Mutating a nanobody against a TfoX N-terminal domain protein

The target was a TfoX N-terminal domain-containing protein from Nitrosomonadales, possibly one domain of the full protein.

Target sequence: MSSTHNEFVDYVVGLMADWAAVSARRMFGGYGLYREGLMFALVADDELFFKTDAGNVTHFERAGSRPFVYQSQTRTVQMSYWSAPESSLESPAEMSAWCQSAYGAALRALAAKAGKPAKGKHK

Starting nanobody (VHH), numbered sequentially rather than by an antibody scheme: QLQLVESGGGLVQAGGSMRLSCAASRNTRRSIVGWHRQAPGKQRELVAKIYYRSTDYADSVKGRFTISRDNTKNTVYLQMNSLKVEDTAVYYCAARIPNYSETYWGQGTQVTVSS

Folding the sequences together gives this model.
Amino acid sequence: MSSTHNEFVDYVVGLMADWAAVSARRMFGGYGLYREGLMFALVADDELFFKTDAGNVTHFERAGSRPFVYQSQTRTVQMSYWSAPESSLESPAEMSAWCQSAYGAALRALAAKAGKPAKGKHK
Amino acid sequence: QLQLVESGGGLVQAGGSMRLSCAASRNTRRSIVGWHRQAPGKQRELVAKIYYRSTDYADSVKGRFTISRDNTKNTVYLQMNSLKVEDTAVYYCAARIPNYSETYWGQGTQVTVSS
Repeated sequence: MSSTHNEFVDYVVGLMADWAAVSARRMFGGYGLYREGLMFALVADDELFFKTDAGNVTHFERAGSRPFVYQSQTRTVQMSYWSAPESSLESPAEMSAWCQSAYGAALRALAAKAGKPAKGKHK
Repeated sequence: QLQLVESGGGLVQAGGSMRLSCAASRNTRRSIVGWHRQAPGKQRELVAKIYYRSTDYADSVKGRFTISRDNTKNTVYLQMNSLKVEDTAVYYCAARIPNYSETYWGQGTQVTVSS
């Protein structure tokens, strides 16, 4: 369950263990990263991207991150995921903070789809 | 196209210390970089590897050898302490990008530990 036959994904999931148990699932073109069944990050071409929304994207911009853009022969789609700062790949504390920010965005997106999250579903 | 150059080998007394350097012609930040060694008549074996902050060591060198990386110099080091005659070998630096089959090797540096 923790091994994916992708050395970068295995490394990243291990680094995130200080924050939470994270699972990786193969998806089209890469991997989705999940905490408690909720996707908060993705890996494409051995690069890590975190879920963003209006509440957290400015922090990614200030860190010099860039948006994930999916291109096919027929279309270009910008997803609400932004690249992980390189320093996070070397620091469990930084990785944890960025994961928490991304997970917060994922929780907000989940709440918006479900209609009414209780106030206790923050962070 | 990636070139690796080892340095720092030589003759050292048992119990001594030595530091090997592996200088790369370009950035290896996203690479797995390892030190391998080959003693006369034996198969080449992995000694230590580093990938981001993750390190791994052969059991025979744990506690005595430390691998580290300085990305500003494109250099990976192997600090070897408490050297034993059994550590005598040619030491090779190797680098590969995960999920690709190609491995780049240096030419090697001789380490000789005398008793």

The target's site combined a hydrophobic helical patch (Phe8, Tyr11, Leu15, Leu89, Pro92) with the helical glutamates Glu7, Glu86 and Glu90 and the loop residues His5, Asn6 and Asp46. The nanobody set CDR2 on the patch, while CDR1 reached the target's Glu86 and CDR3 its Glu7 and Asp46.

Both the complexes and the binding outcomes drawn from them were computed, not measured. Each candidate was made from, and compared with, the reference: the best design so far, initially the starting nanobody.

1. Y51F+S54Y gave a large predicted loss. In CDR2, Tyr51 had rested on the target's Phe8 and Tyr11, and Ser54 on Tyr11. A ring replacing the small serine may have crowded that spot, but the candidate could not be placed reliably.

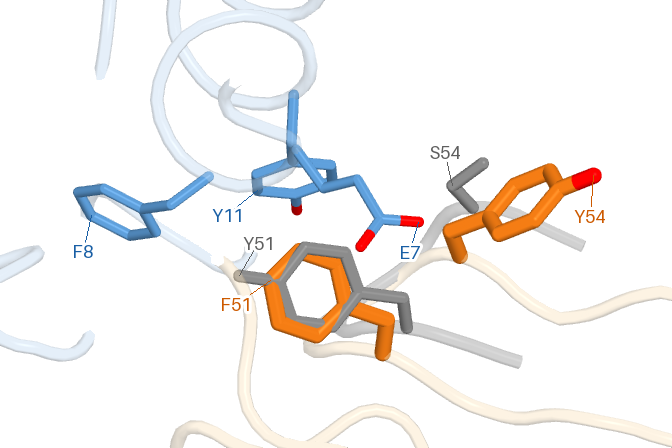
Y51F+S54Y, with old side chains gray, new ones orange, and the target's Glu7, Phe8 and Tyr11 blue. Each close-up shows one of several predicted models, with close polar atoms joined by dashes; the text counts only contacts that most of the models share.

2. R29V+R53H+R96K was predicted to be strongly deleterious. Arg29 in CDR1 had only grazed the target's Glu86, but Arg53 in CDR2 had hydrogen-bonded to its Glu90 backbone, and Arg96 in CDR3 had formed a salt bridge with its Glu7. No convincing complex emerged, perhaps because the shorter replacements lacked reach.

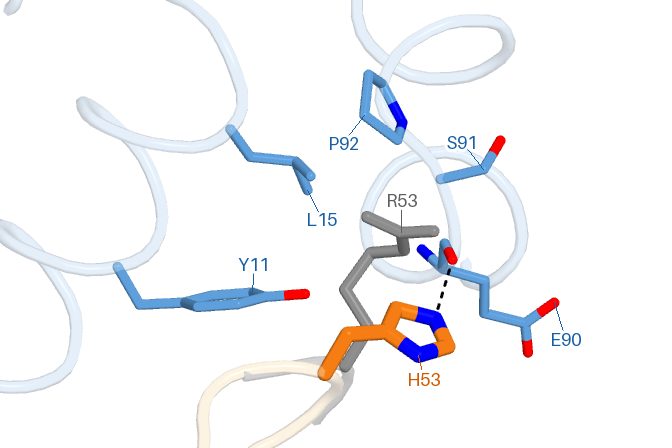
R53H beside the target's Tyr11, Leu15, Glu90 and Pro92.

3. For Y52R+R53K, the predicted effect was strongly negative. Tyr52 had lain against the target's Phe8, Tyr11, Leu89 and Glu90, with Arg53 alongside. A charged chain probably suited this largely hydrophobic surface less than a ring did, although the new binding mode was uncertain.

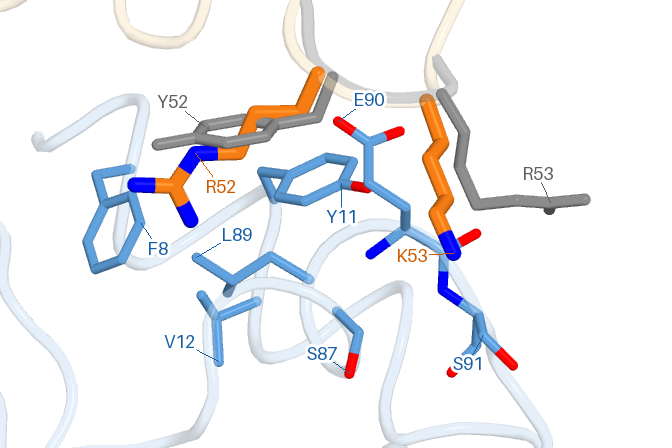
Y52R+R53K overlaid on the earlier pose, near the target's Phe8, Tyr11, Leu89 and Glu90.

4. A large predicted loss followed Y51P+Y52F. Both CDR2 tyrosines covering the target's Phe8 and Tyr11 were replaced, and no dependable pose remained. Phenylalanine keeps the ring, whereas proline removes it and constrains the backbone, making proline the likelier cause.

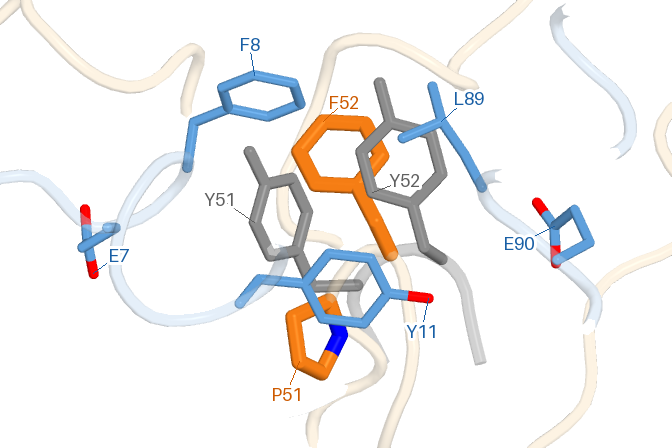
Y51P+Y52F superimposed on the earlier pose, with the target's Phe8, Tyr11 and Leu89.

5. I32T+R53F+N99H had a strongly negative predicted effect. Ile32 in CDR1 had just brushed the target's Glu7, while Arg53 and CDR3's Asn99 had hydrogen-bonded to its Glu90 backbone and Asp46, respectively. Rigid rings may have fitted those positions poorly, but the model was too uncertain to tell.

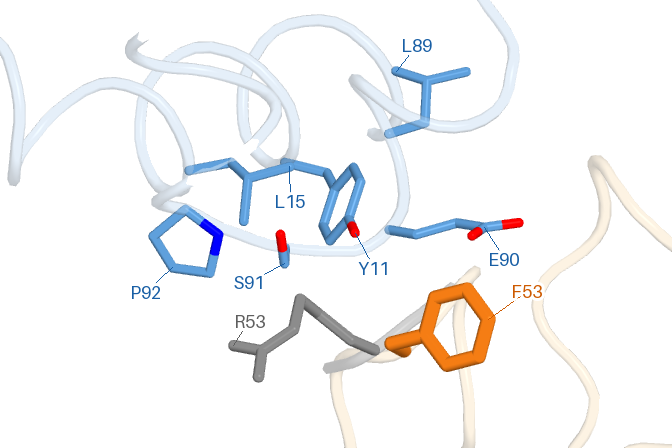
R53F among the target's Tyr11, Leu15, Glu90 and Pro92.

6. R29Q+Y51R was predicted to be highly deleterious. Arg29 had made little contact, so suspicion fell on exchanging the Tyr51 ring for a charge against the target's Phe8 and Tyr11. The nanobody found no well-defined orientation.

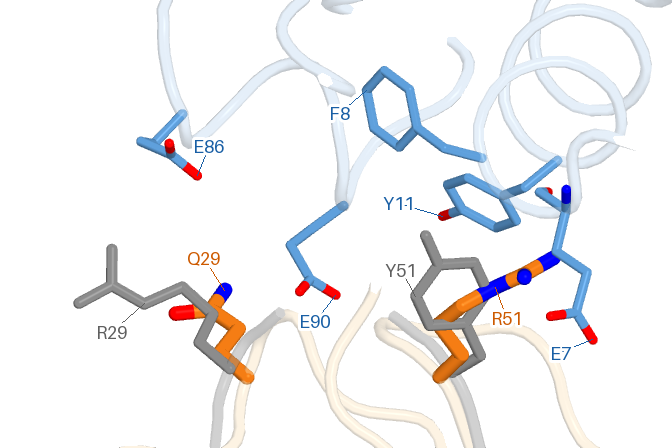
R29Q+Y51R laid onto the earlier pose, with the target's Phe8, Tyr11, Glu86 and Glu90.

7. With S54F+P98K+N99Q, the predicted loss was again large. Ser54 had contacted the target's Tyr11, Pro98 its Glu7 and Asn99 its Asp46. All three side chains grew, possibly beyond the available room, though there was no trustworthy pose to check.

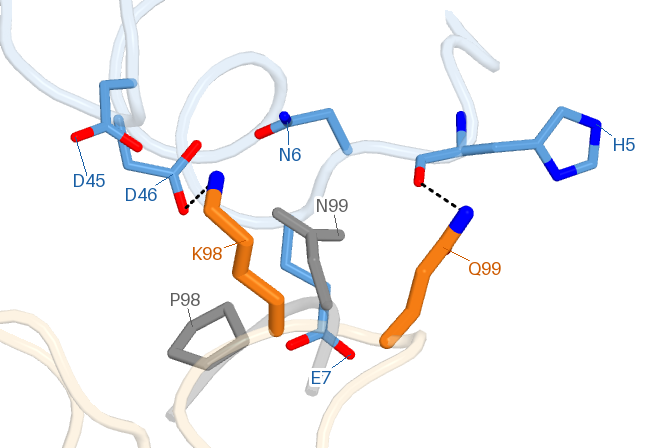
P98K+N99Q near the target's Asn6, Glu7 and Asp46.

8. Y51F+R53I gave a predicted gain and became the reference. Phe51 stayed on the target's Phe8 and Tyr11. Ile53 gave up arginine's hydrogen bond to the target's Glu90 backbone, but kept the main-chain bond to Tyr11 and the packing on Glu90 and Pro92, and added packing on Tyr11 and Leu15. Better hydrophobic coverage plausibly outweighed both the missing bond and Tyr52's lost contact with target Glu90, although neither mutation was tested alone.

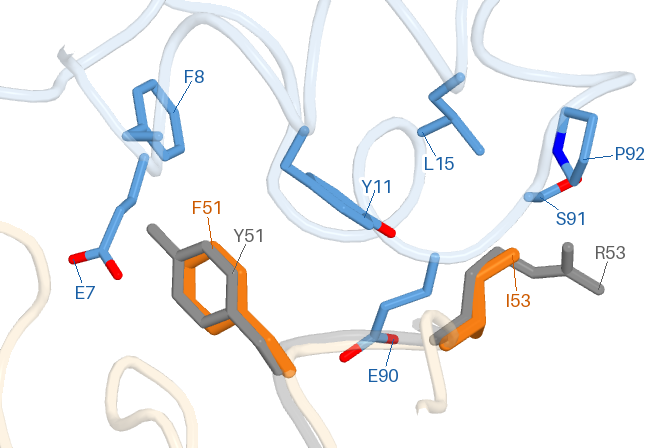
Y51F+R53I with the target's Phe8, Tyr11, Leu15, Glu90 and Pro92.

9. The predicted effect of R30Q+R96N was strongly negative. Arg30 in CDR1 and Arg96 in CDR3 had formed salt bridges with the target's Glu86 and Glu7. Neutral amides cannot replace that charge pairing, which may be why the nanobody could no longer be positioned with confidence.

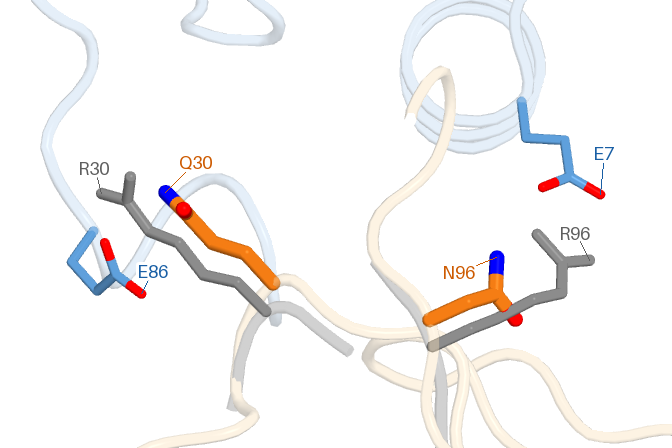
R30Q+R96N with the target's Glu7 and Glu86.

10. I32L+I53L was predicted to be deleterious. Position 32 remained at the fringe of the target's Glu7. Leu53 held on to the target's Tyr11 and Glu90 but lost Leu15 and Pro92, suggesting that side-chain shape mattered as well as hydrophobicity.

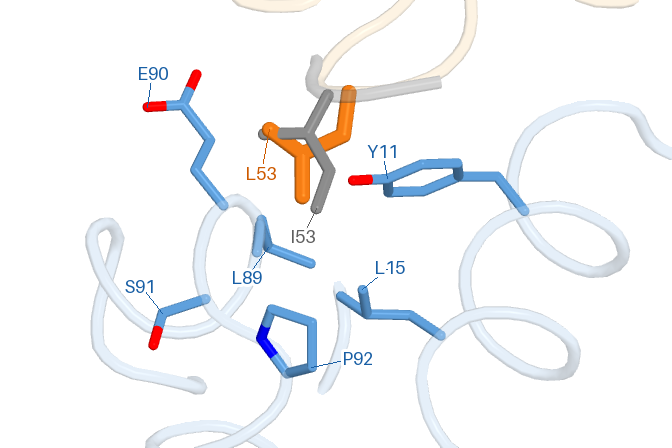
I53L beside the target's Tyr11, Leu15, Leu89, Glu90 and Pro92.

11. I53L+R96W produced a large predicted loss. Leu53 again missed the target's Leu15, and Trp96 made no lasting contact. The target's Glu7 lost both its salt bridge and the backbone-mediated hydrogen bonds that Asn99 made in the reference. Tyr52 regained target Glu90, apparently too little to compensate.

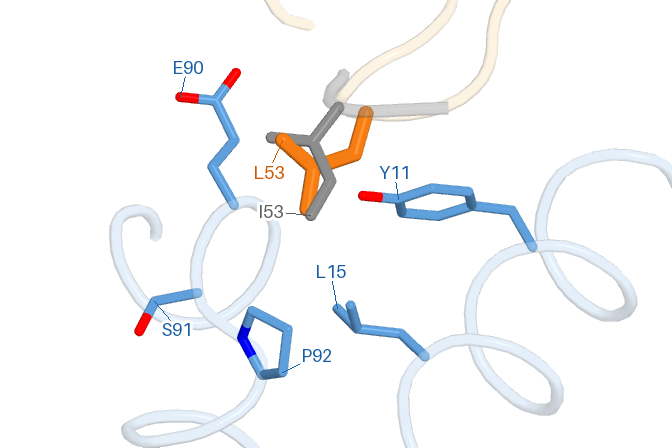
I53L near the target's Tyr11, Leu15, Glu90 and Pro92.

12. S31Q+T103S was predicted to be beneficial and was carried forward. Neither position 31 in CDR1 nor 103 in CDR3 touched the target consistently, before or after. Tyr52 recovered its packing on the target's Glu90, but the contacts did not otherwise explain the result.

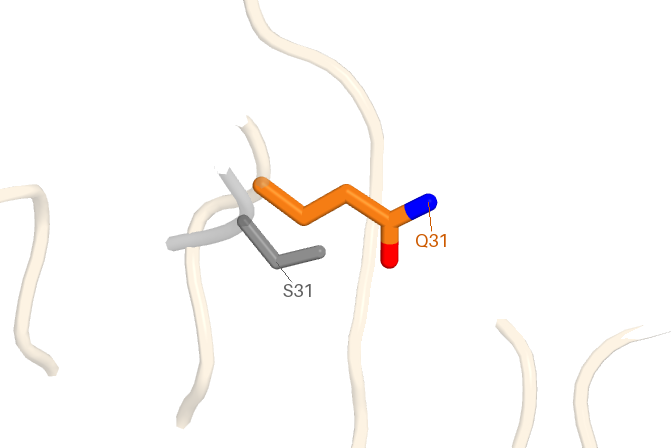
S31Q, with no target residue close enough to draw.

13. For F51L+I53K+R96K, the prediction was a large loss. The mutations took a ring off the target's Phe8 and Tyr11, introduced a charge near its Leu15, and shortened the partner of its Glu7. Any of these could have hurt, and the complex was too poorly defined to separate them.

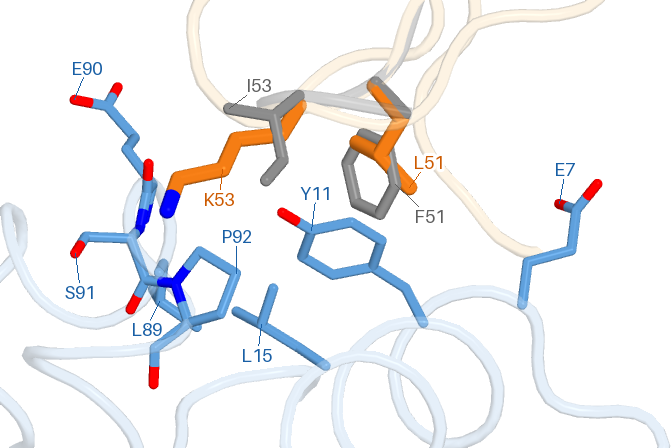
F51L+I53K overlaid on the earlier pose, with the target's Tyr11, Leu15 and Glu90.

14. P98R+N99Y had a strongly negative predicted effect. In the reference, Asn99 hydrogen-bonded to the target's Asn6, Glu7 and Asp46. Tyr99 leaned on Glu7 and kept a main-chain bond to it, but lost the rest of that network, while Arg98 made only glancing contact. The compact amide seemed better matched to this polar corner.

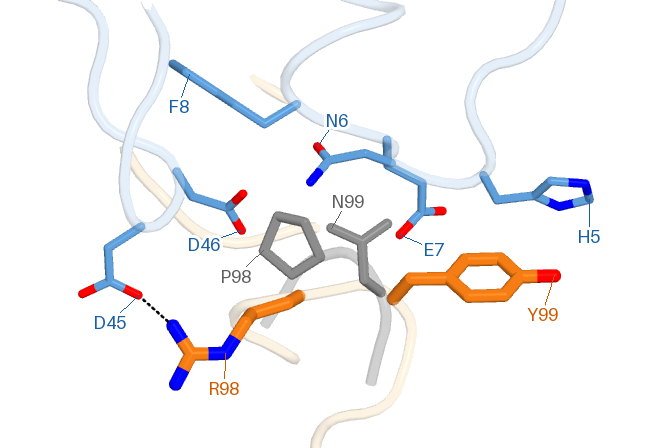
P98R+N99Y beside the target's Asn6, Glu7, Phe8 and Asp46.

15. The predicted effect of F51Y+I97K+Y100R was positive, and this candidate became the reference. Tyr51 covered the target's Phe8 and Tyr11 as phenylalanine had, Tyr52 slipped off its Glu90, and Lys97 and Arg100 in CDR3 found no steady partner. The contacts did not account for the gain; longer-range attraction to the acidic site was one possibility.

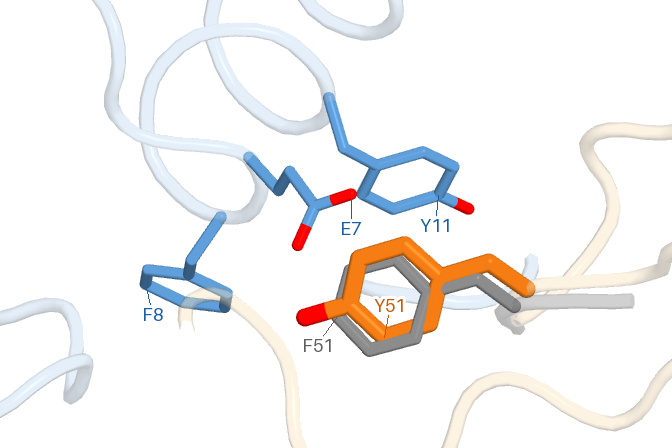
F51Y with the target's Glu7, Phe8 and Tyr11.

16. S54A+N99G brought a predicted loss. Ala54 still sat on the target's Tyr11, and Tyr52 picked up its Phe8. Gly99, however, retained only a main-chain hydrogen bond to target Glu7, so the missing amide was the more likely cause.

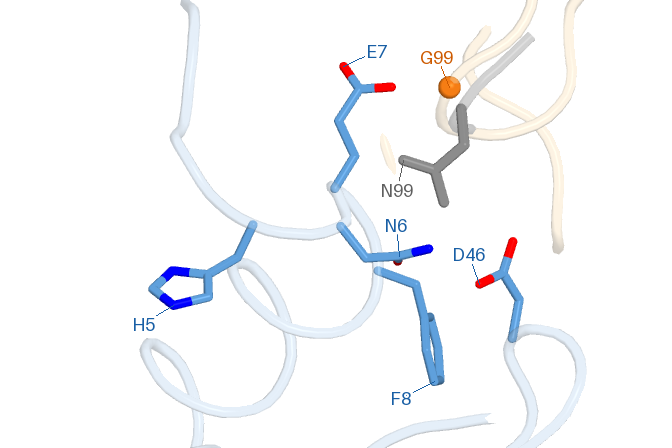
N99G near the target's Asn6, Glu7 and Asp46.

17. Y52L+P98H was predicted to be strongly deleterious. Leu52 kept the target's Tyr11 but lost tyrosine's packing on Leu89 and hydrogen bond to Glu86. His98 settled against the target's Glu7 and Phe8 and bonded to its Asp46, while Asn99 lost its own bond there. These new contacts, and others from Arg29, apparently could not replace the old ones.

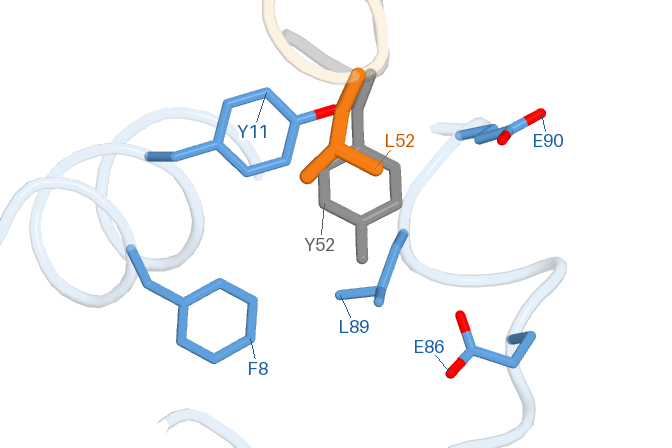
Y52L among the target's Phe8, Tyr11, Glu86 and Leu89.

18. A large predicted loss came with Y51F+I53G+N99G. Phe51 preserved the aromatic packing, but Gly53 scarcely reached the target's Tyr11 and Glu90, and Gly99 kept only its main-chain bond to target Glu7. Stripping both side chains probably outweighed a new salt bridge from Arg30 to the target's Glu47.

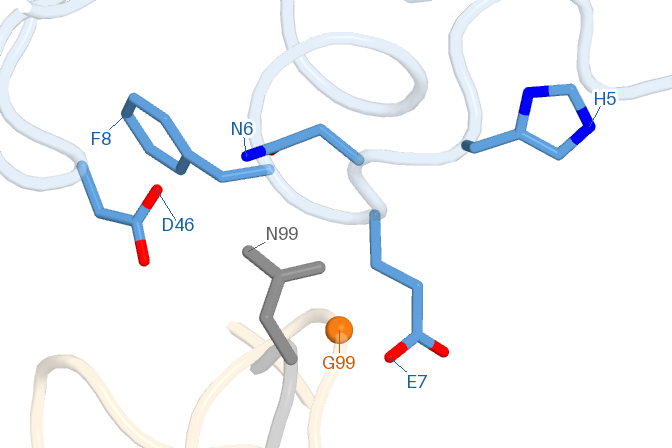
N99G with the target's His5, Asn6, Glu7 and Asp46.

19. For R29S+R96F, the predicted effect was strongly negative. By now Arg29 lay against the target's Glu86 and formed a salt bridge with its Glu90, which Ser29 merely skimmed. Phe96 lost the bridge to target Glu7, and Asn99 lost hydrogen bonds to target Asn6 and Glu7. The similarity to candidate 11 suggested that Arg96 also helped hold CDR3 in place.

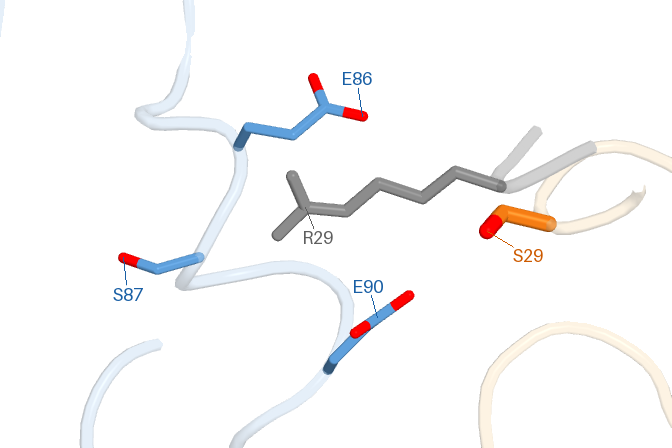
R29S beside the target's Glu86, Ser87 and Glu90.

The best design overall was candidate 15, carrying S31Q+R53I+I97K+Y100R+T103S, with position 51 back at tyrosine. It showed a large predicted gain over the start and a confidently modelled interface.

Final sequence: QLQLVESGGGLVQAGGSMRLSCAASRNTRRQIVGWHRQAPGKQRELVAKIYYISTDYADSVKGRFTISRDNTKNTVYLQMNSLKVEDTAVYYCAARKPNRSESYWGQGTQVTVSS

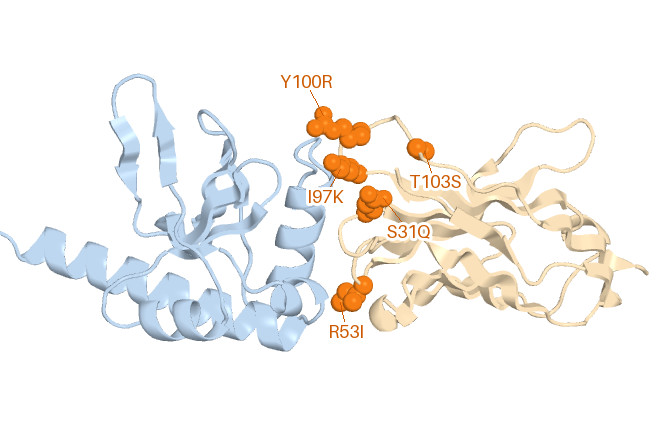
The final complex, with the target pale blue, the nanobody pale orange and side chains that differ from the start as orange spheres.

The predictions favored a CDR2 that covered the target's hydrophobic patch: an aromatic ring at 51 on Phe8 and Tyr11, tyrosine at 52 reaching Tyr11, Leu89 and Glu86, isoleucine at 53 against Tyr11, Leu15, Glu90 and Pro92, and probably a small residue at 54. Around this core, they favored binder arginines at 29, 30 and 96 for the target's Glu90, Glu86 and Glu7, and asparagine at 99 for its Asn6, Glu7 and Asp46. Because mutations always came in groups, these preferences remain inferences. The changes to avoid were removing the rings at 51 or 52, adding bulk at 54, replacing Ile53 or Asn99, and neutralizing the arginines that paired with the target's glutamates.